The target, an MBL fold metallo-hydrolase from Hyphomicrobiales: MKLTWFGNTTFRIHTGGQIVVVDAGAAPKRIDANELVSGADHVIGLNGNRKVTELPAWKPRPRQRLLDAGEQVRPVEVWSAAPDCLLIDADEDMPLLLIAGSVPQLGRWAEKTVIVIVGQTLAQRVERLVDIALPRLIALAGDDDELDRAFAKLQHKLDGASLIALEPGLAVEV

The starting binder, a nanobody: DVQLVESGGGLVQPGGSLRLSCAASESIAGIIALAWYRQGPGEQRELVAVILQNGMEVYADSVKGRFTISRDNAKNMVYLLMSNLRPEDTAVYYCNRQAHRPWGQGTQVTVSS

The site spans a helical stretch of the target, from Asp144 to Gln155, and the strands and loops that follow. The binder meets the helical part with CDR1 and CDR3, while CDR2 and nearby framework lie along the strands. All structures and outcomes here are computed, with no laboratory measurement behind them. Each mutant edits the baseline, the best binder so far.

## Mutant 1

Q: Ile32 nestles among target Phe151, Leu154, Gln155, Leu158 and Leu163, and Arg101 pairs with target Asp144. Is glutamine in place of Ile32, with asparagine in place of Arg101, predicted to be better, worse or a tie?

A: Far worse. No reliable pose emerges. Making a greasy contact polar and removing a charge pair could both contribute.

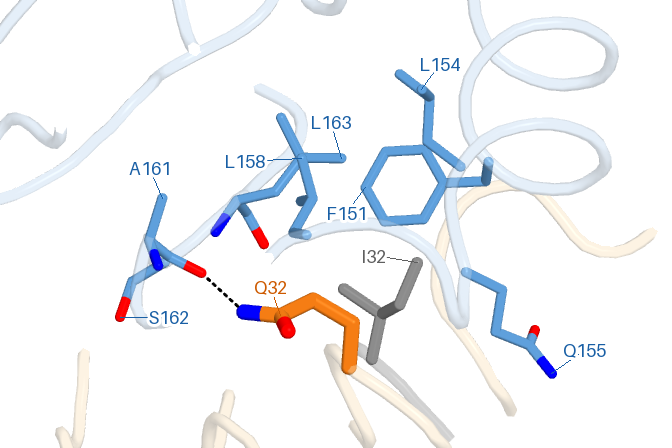
Glutamine (orange) in place of Ile32 (gray), with target residues in blue, including Phe151, Leu154 and Leu163. Only one of the repeated predictions is pictured each time, with dashes for its possible hydrogen bonds; the text counts only contacts that most of the models share.

## Mutant 2

Q: Binder Ala33 grazes target Phe151 and Leu163, and Tyr59 shares a backbone hydrogen bond with target Glu173. Does leucine in place of Ala33, with asparagine in place of Tyr59, strengthen predicted binding?

A: No, predicted binding gets much weaker. The binder docks differently, with Leu33 against the target's Ala24 and Ala33, and Asn59 lacking a stable partner. Leucine may be too bulky for the original fit, though neither edit is tested alone.

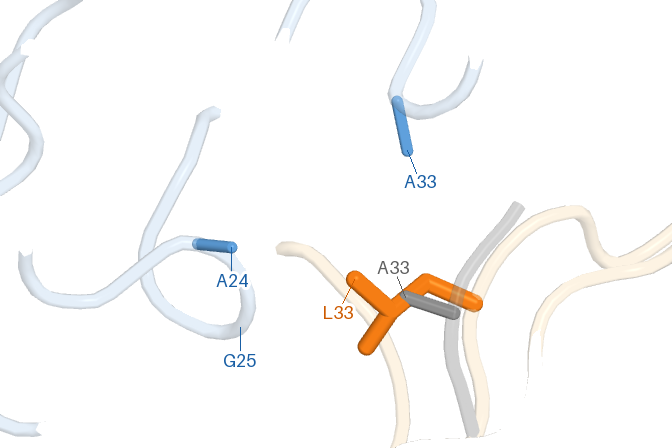
Leucine in place of binder Ala33, near target Ala24, Gly25 and Ala33, with the old binder overlaid on the new pose.

## Mutant 3

Q: Tyr59 holds target Glu173 through its backbone. How does predicted affinity change with phenylalanine in place of Tyr59?

A: Predicted affinity rises, and this becomes the baseline. The backbone bond persists, so the contacts do not explain why dropping the hydroxyl helps.

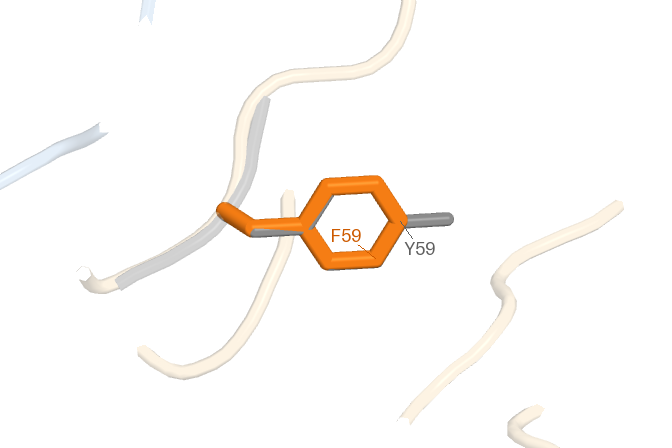
Phenylalanine in place of Tyr59, with no target residue near enough to draw.

## Mutant 4

Q: Leu52 rests on target Ser162 and Ile164. Is the prediction for lysine in place of Leu52 better, worse or a tie?

A: Far worse, with no dependable pose. A charge is probably costly to bury beside the target's nonpolar Ile164.

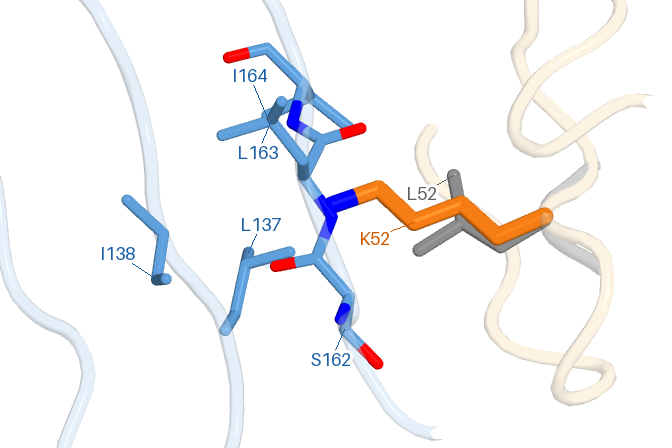
Lysine in place of Leu52, overlaid on the earlier pose near target Leu137, Ser162 and Ile164.

## Mutant 5

Q: Ile32 now contacts target Leu154, Gln155 and Leu163. Does lysine in place of Ile32 tighten the modelled grip?

A: No, the modelled grip weakens sharply. Lysine keeps target Gln155 and hydrogen-bonds to the Leu158 backbone, but leaves Leu154 and Leu163. That bond apparently cannot repay the lost hydrophobic packing.

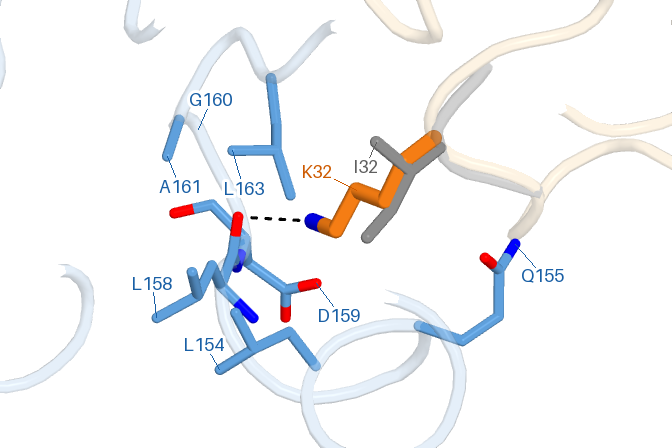
Lysine in place of Ile32, near target Gln155, Leu158 and Leu163.

## Mutant 6

Q: At that same patch, what does valine in place of Ile32 do to predicted affinity?

A: Predicted affinity falls steeply. Valine, one carbon smaller, only brushes target Gln155, Leu158, Ala161 and Leu163. The patch seems to need reach as well as greasiness.

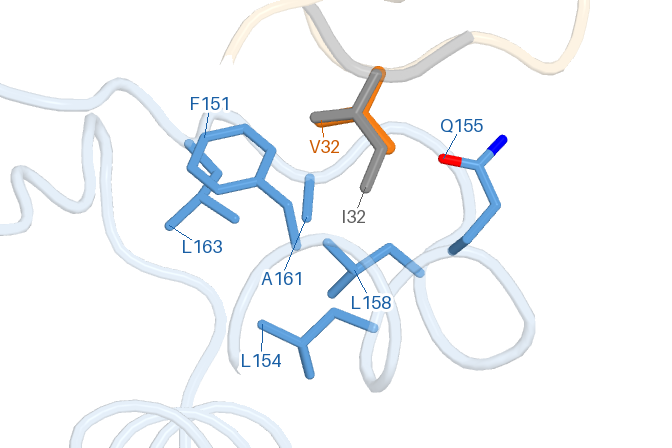
Valine in place of Ile32, near target Phe151, Leu154 and Leu163.

## Mutant 7

Q: Gln53 skims target Leu158 and Asp159, while Met56 lies against target Arg136 and Leu137. Is histidine in place of Gln53, with tyrosine in place of Met56, predicted to be better, worse or a tie?

A: Far worse. His53 meets target Leu158, and Tyr56 meets target Leu137 and Ser162. Elsewhere, binder Tyr37 gains a hydrogen bond, but Gly30 and Leu47 lose theirs. The rings may nudge the binder out of its fit.

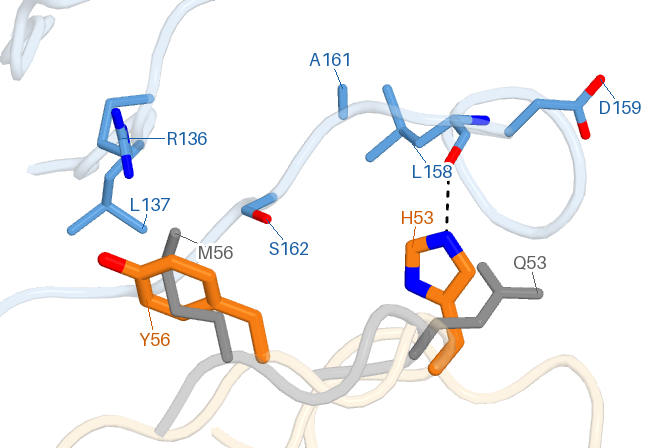
Histidine in place of Gln53 and tyrosine in place of Met56, near target Leu137, Leu158 and Ser162.

## Mutant 8

Q: Ile32 occupies its hydrophobic patch, and Arg101 now pairs with target Asp145 and Asp148. Does valine in place of Ile32, with alanine in place of Arg101, strengthen predicted binding?

A: No, predicted binding is much weaker, and the pose is uncertain. Valine alone already causes a large drop, so alanine's share is unclear.

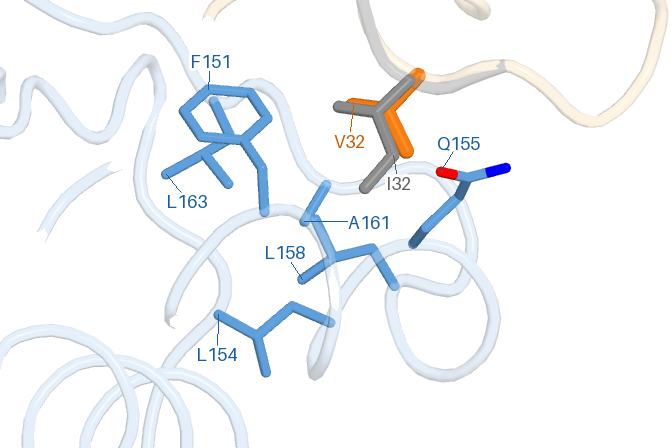
Valine in place of Ile32, beside target Phe151, Leu158 and Leu163.

## Mutant 9

Q: Starting from those same contacts, how does predicted affinity respond to asparagine in place of Ile32 and lysine in place of Arg101?

A: Predicted affinity drops sharply. Lys101 keeps a salt bridge to target Asp148, but Asn32 rests only on target Leu158. The poorly filled patch is the likelier cause.

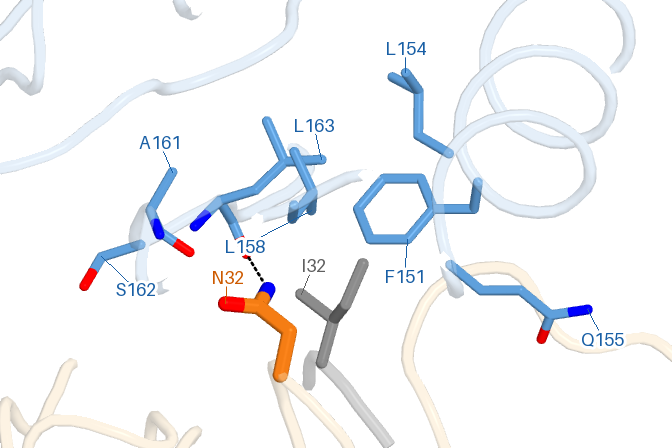
Asparagine in place of Ile32, near target Leu154, Leu158 and Leu163.

## Mutant 10

Q: Gln53 only brushes target Leu158 and Asp159. Is isoleucine in place of Gln53 predicted to be better, worse or a tie?

A: Worse. Ile53 finds no lasting contact, and binder Ile32 loses target Leu154. A flexible polar side chain may suit this target loop better than a branched, greasy one.

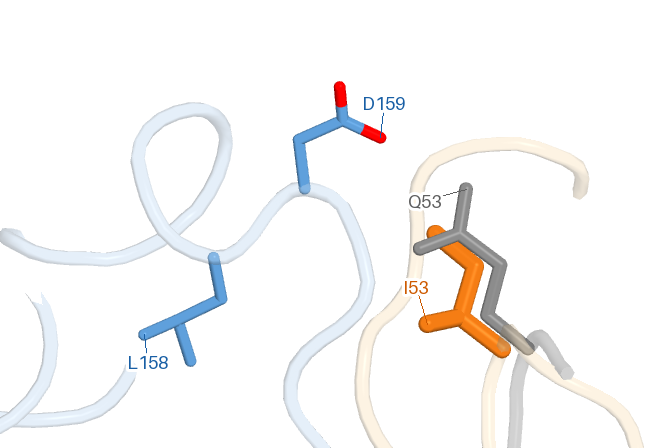
Isoleucine in place of Gln53, near target Leu158 and Asp159.

## Mutant 11

Q: Gln98 touches target Phe151, Ile164 and Ala165, hydrogen-bonding to the Ala165 backbone. Ala99 sits against target Leu147 and Phe151. Does asparagine in place of Gln98, with lysine in place of Ala99, strengthen the modelled hold?

A: No, the modelled hold is far weaker, with no trustworthy pose. Asparagine may fall short of the backbone, and lysine may crowd a nonpolar surface.

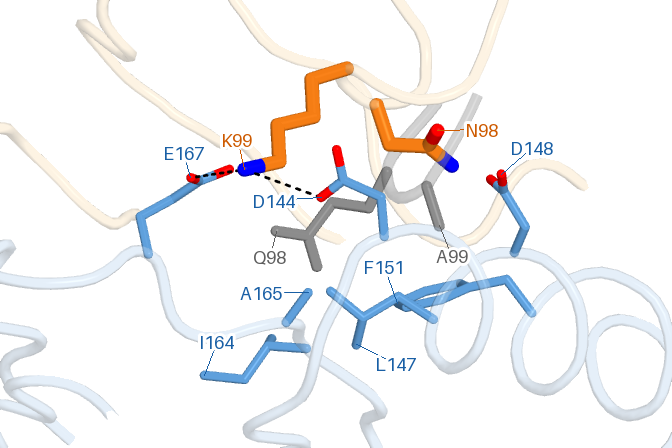
Asparagine in place of Gln98 and lysine in place of Ala99, near target Leu147, Phe151 and Ala165.

## Mutant 12

Q: Ile32 meets target Leu154, Gln155 and Leu163, and Arg101 pairs with target Asp145 and Asp148. Where does predicted affinity go with leucine in place of Ile32 and glutamine in place of Arg101?

A: Predicted affinity falls. Leu32 touches target Gln155 and Leu158 but misses Leu154 and Leu163, and Gln101 has no consistent partner. Altered branching, lost charge or both may be responsible.

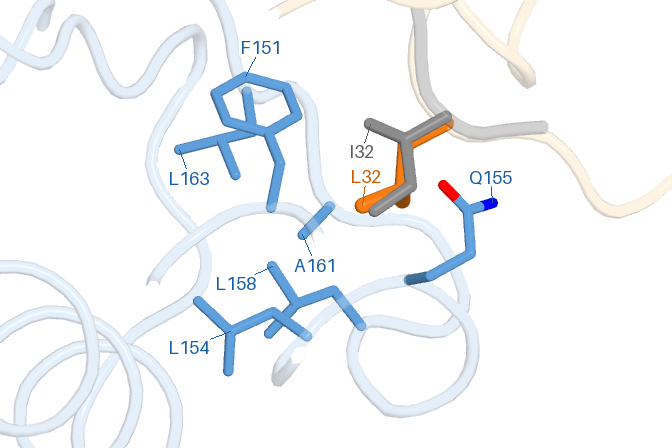
Leucine in place of Ile32, near target Gln155, Leu158 and Leu163.

## Mutant 13

Q: Leu52 covers target Ser162 and Ile164, and Phe59 bonds to target Glu173 backbone to backbone. Is alanine in place of Leu52, with serine in place of Phe59, predicted to be better, worse or a tie?

A: Better, and both edits join the baseline. Ala52 keeps target Ser162, and Ser59 keeps the backbone bond. Binder Ala33 and Val50 now reach target Ile164, suggesting that smaller side chains let the surfaces settle closer, though neither edit can claim the credit alone.

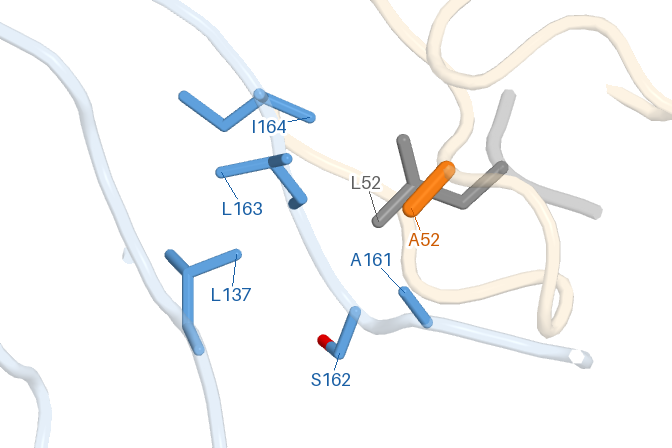
Alanine in place of Leu52, near target Ser162 and Ile164.

## Mutant 14

Q: Arg101 now forms a salt bridge with target Asp148 only. Does tyrosine in place of Arg101 strengthen predicted binding?

A: No, predicted binding stays roughly where it was, and the baseline keeps arginine. Tyr101 makes no lasting contact, but binder Ala99 and His100 pick up target Asp148, perhaps compensating.

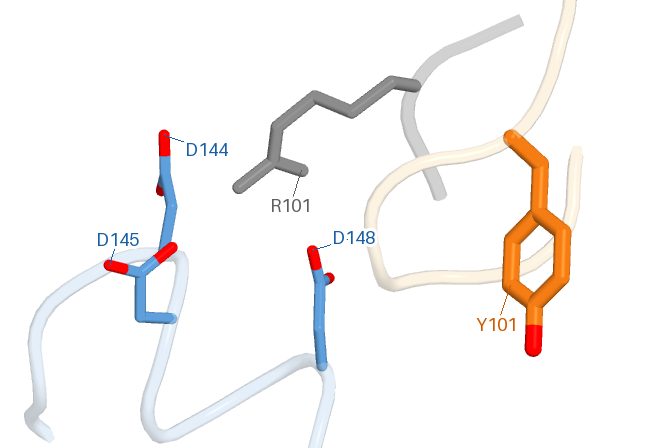
Tyrosine in place of Arg101, near target Asp144, Asp145 and Asp148.

## Mutant 15

Q: Gly30 lightly touches target Gln155 and His156, and Ile31 grazes that same Gln155. How does predicted affinity change with alanine in place of Gly30 and leucine in place of Ile31?

A: Predicted affinity rises, and both edits are kept. Each new residue only skims target Gln155. Elsewhere, binder Gln53 gains contact with target Asp159 and Ala161, and binder Tyr37 with target Glu167, while Arg101 loses its salt bridge. The benefit may be indirect, through CDR1's shape.

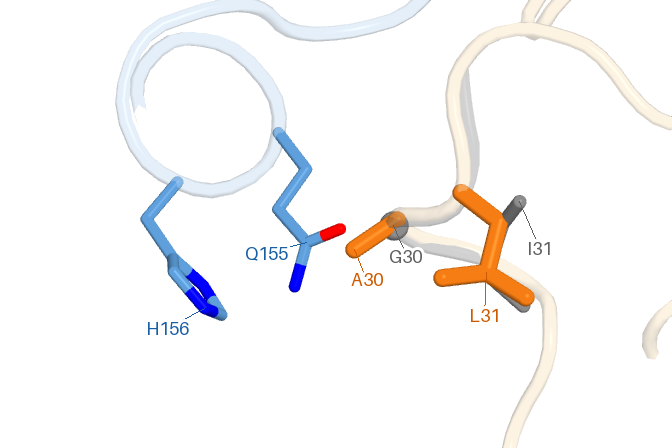
Alanine in place of Gly30 and leucine in place of Ile31, near target Gln155 and His156.

## Mutant 16

Q: Ile32 contacts target Phe151, Leu154, Gln155, Leu158 and Leu163. Asn54 lies along target Gly160 to Ser162, sharing a backbone bond with Ala161. Is tyrosine in place of Ile32, with arginine in place of Asn54, predicted to be better, worse or a tie?

A: Far worse. Tyr32 keeps the patch and bonds to target Leu158's backbone, and Arg54 pairs with target Asp159. However, position 54 loses its backbone bond, and binder Gln53 loses a hydrogen bond to target Gly160. The larger residues may pry CDR2 from its fit.

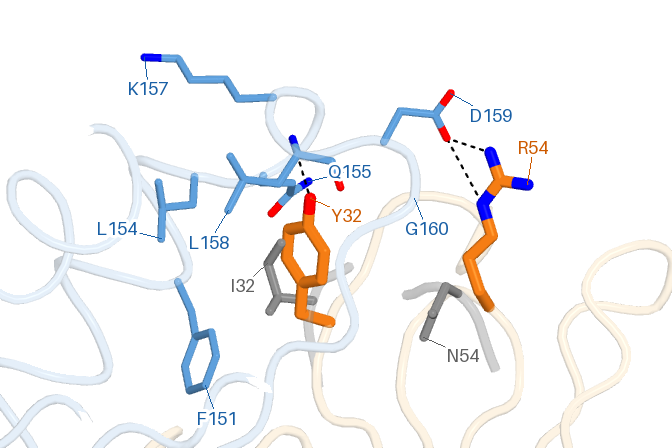
Tyrosine in place of Ile32 and arginine in place of Asn54, near target Phe151, Leu158 and Asp159.

## What the target wants

The best design is mutant 15, predicted to bind far better than the start, in a confidently modelled pose. It carries Ala30, Leu31, Ala52 and Ser59.

Its sequence: DVQLVESGGGLVQPGGSLRLSCAASESIAALIALAWYRQGPGEQRELVAVIAQNGMEVSADSVKGRFTISRDNAKNMVYLLMSNLRPEDTAVYYCNRQAHRPWGQGTQVTVSS

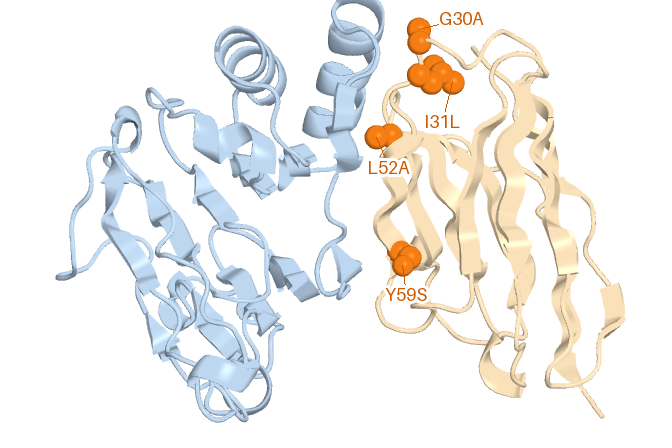
The final complex, with the target pale blue, the binder pale orange and side chains that differ from the start as orange spheres.

The predictions favor isoleucine at binder position 32, filling the patch around target Phe151, Leu154 and Leu163. Every mutant replacing it fares worse, although only lysine and valine are tested alone.

In CDR2, they favor a small, uncharged residue at 52, with polar Gln53 and Asn54 bonding to the target backbone around Ala161. Binder positions 59 and 61 pair backbone to backbone with target Glu173 and Ala171, and position 59 accepts quite different side chains. Binder Asp61 and Lys64 add salt bridges to target Lys2 and Glu173, though neither is tested by an edit.

In CDR3, they favor keeping Gln98, which reaches the backbone of target Ala165, together with a small Ala99. The charge at 101 appears replaceable.

The predictions argue against lysine at 32 or 52, a shorter side chain at 32 and isoleucine at 53. Paired edits also suggest caution with extra bulk at 33, 54, 56 and 99.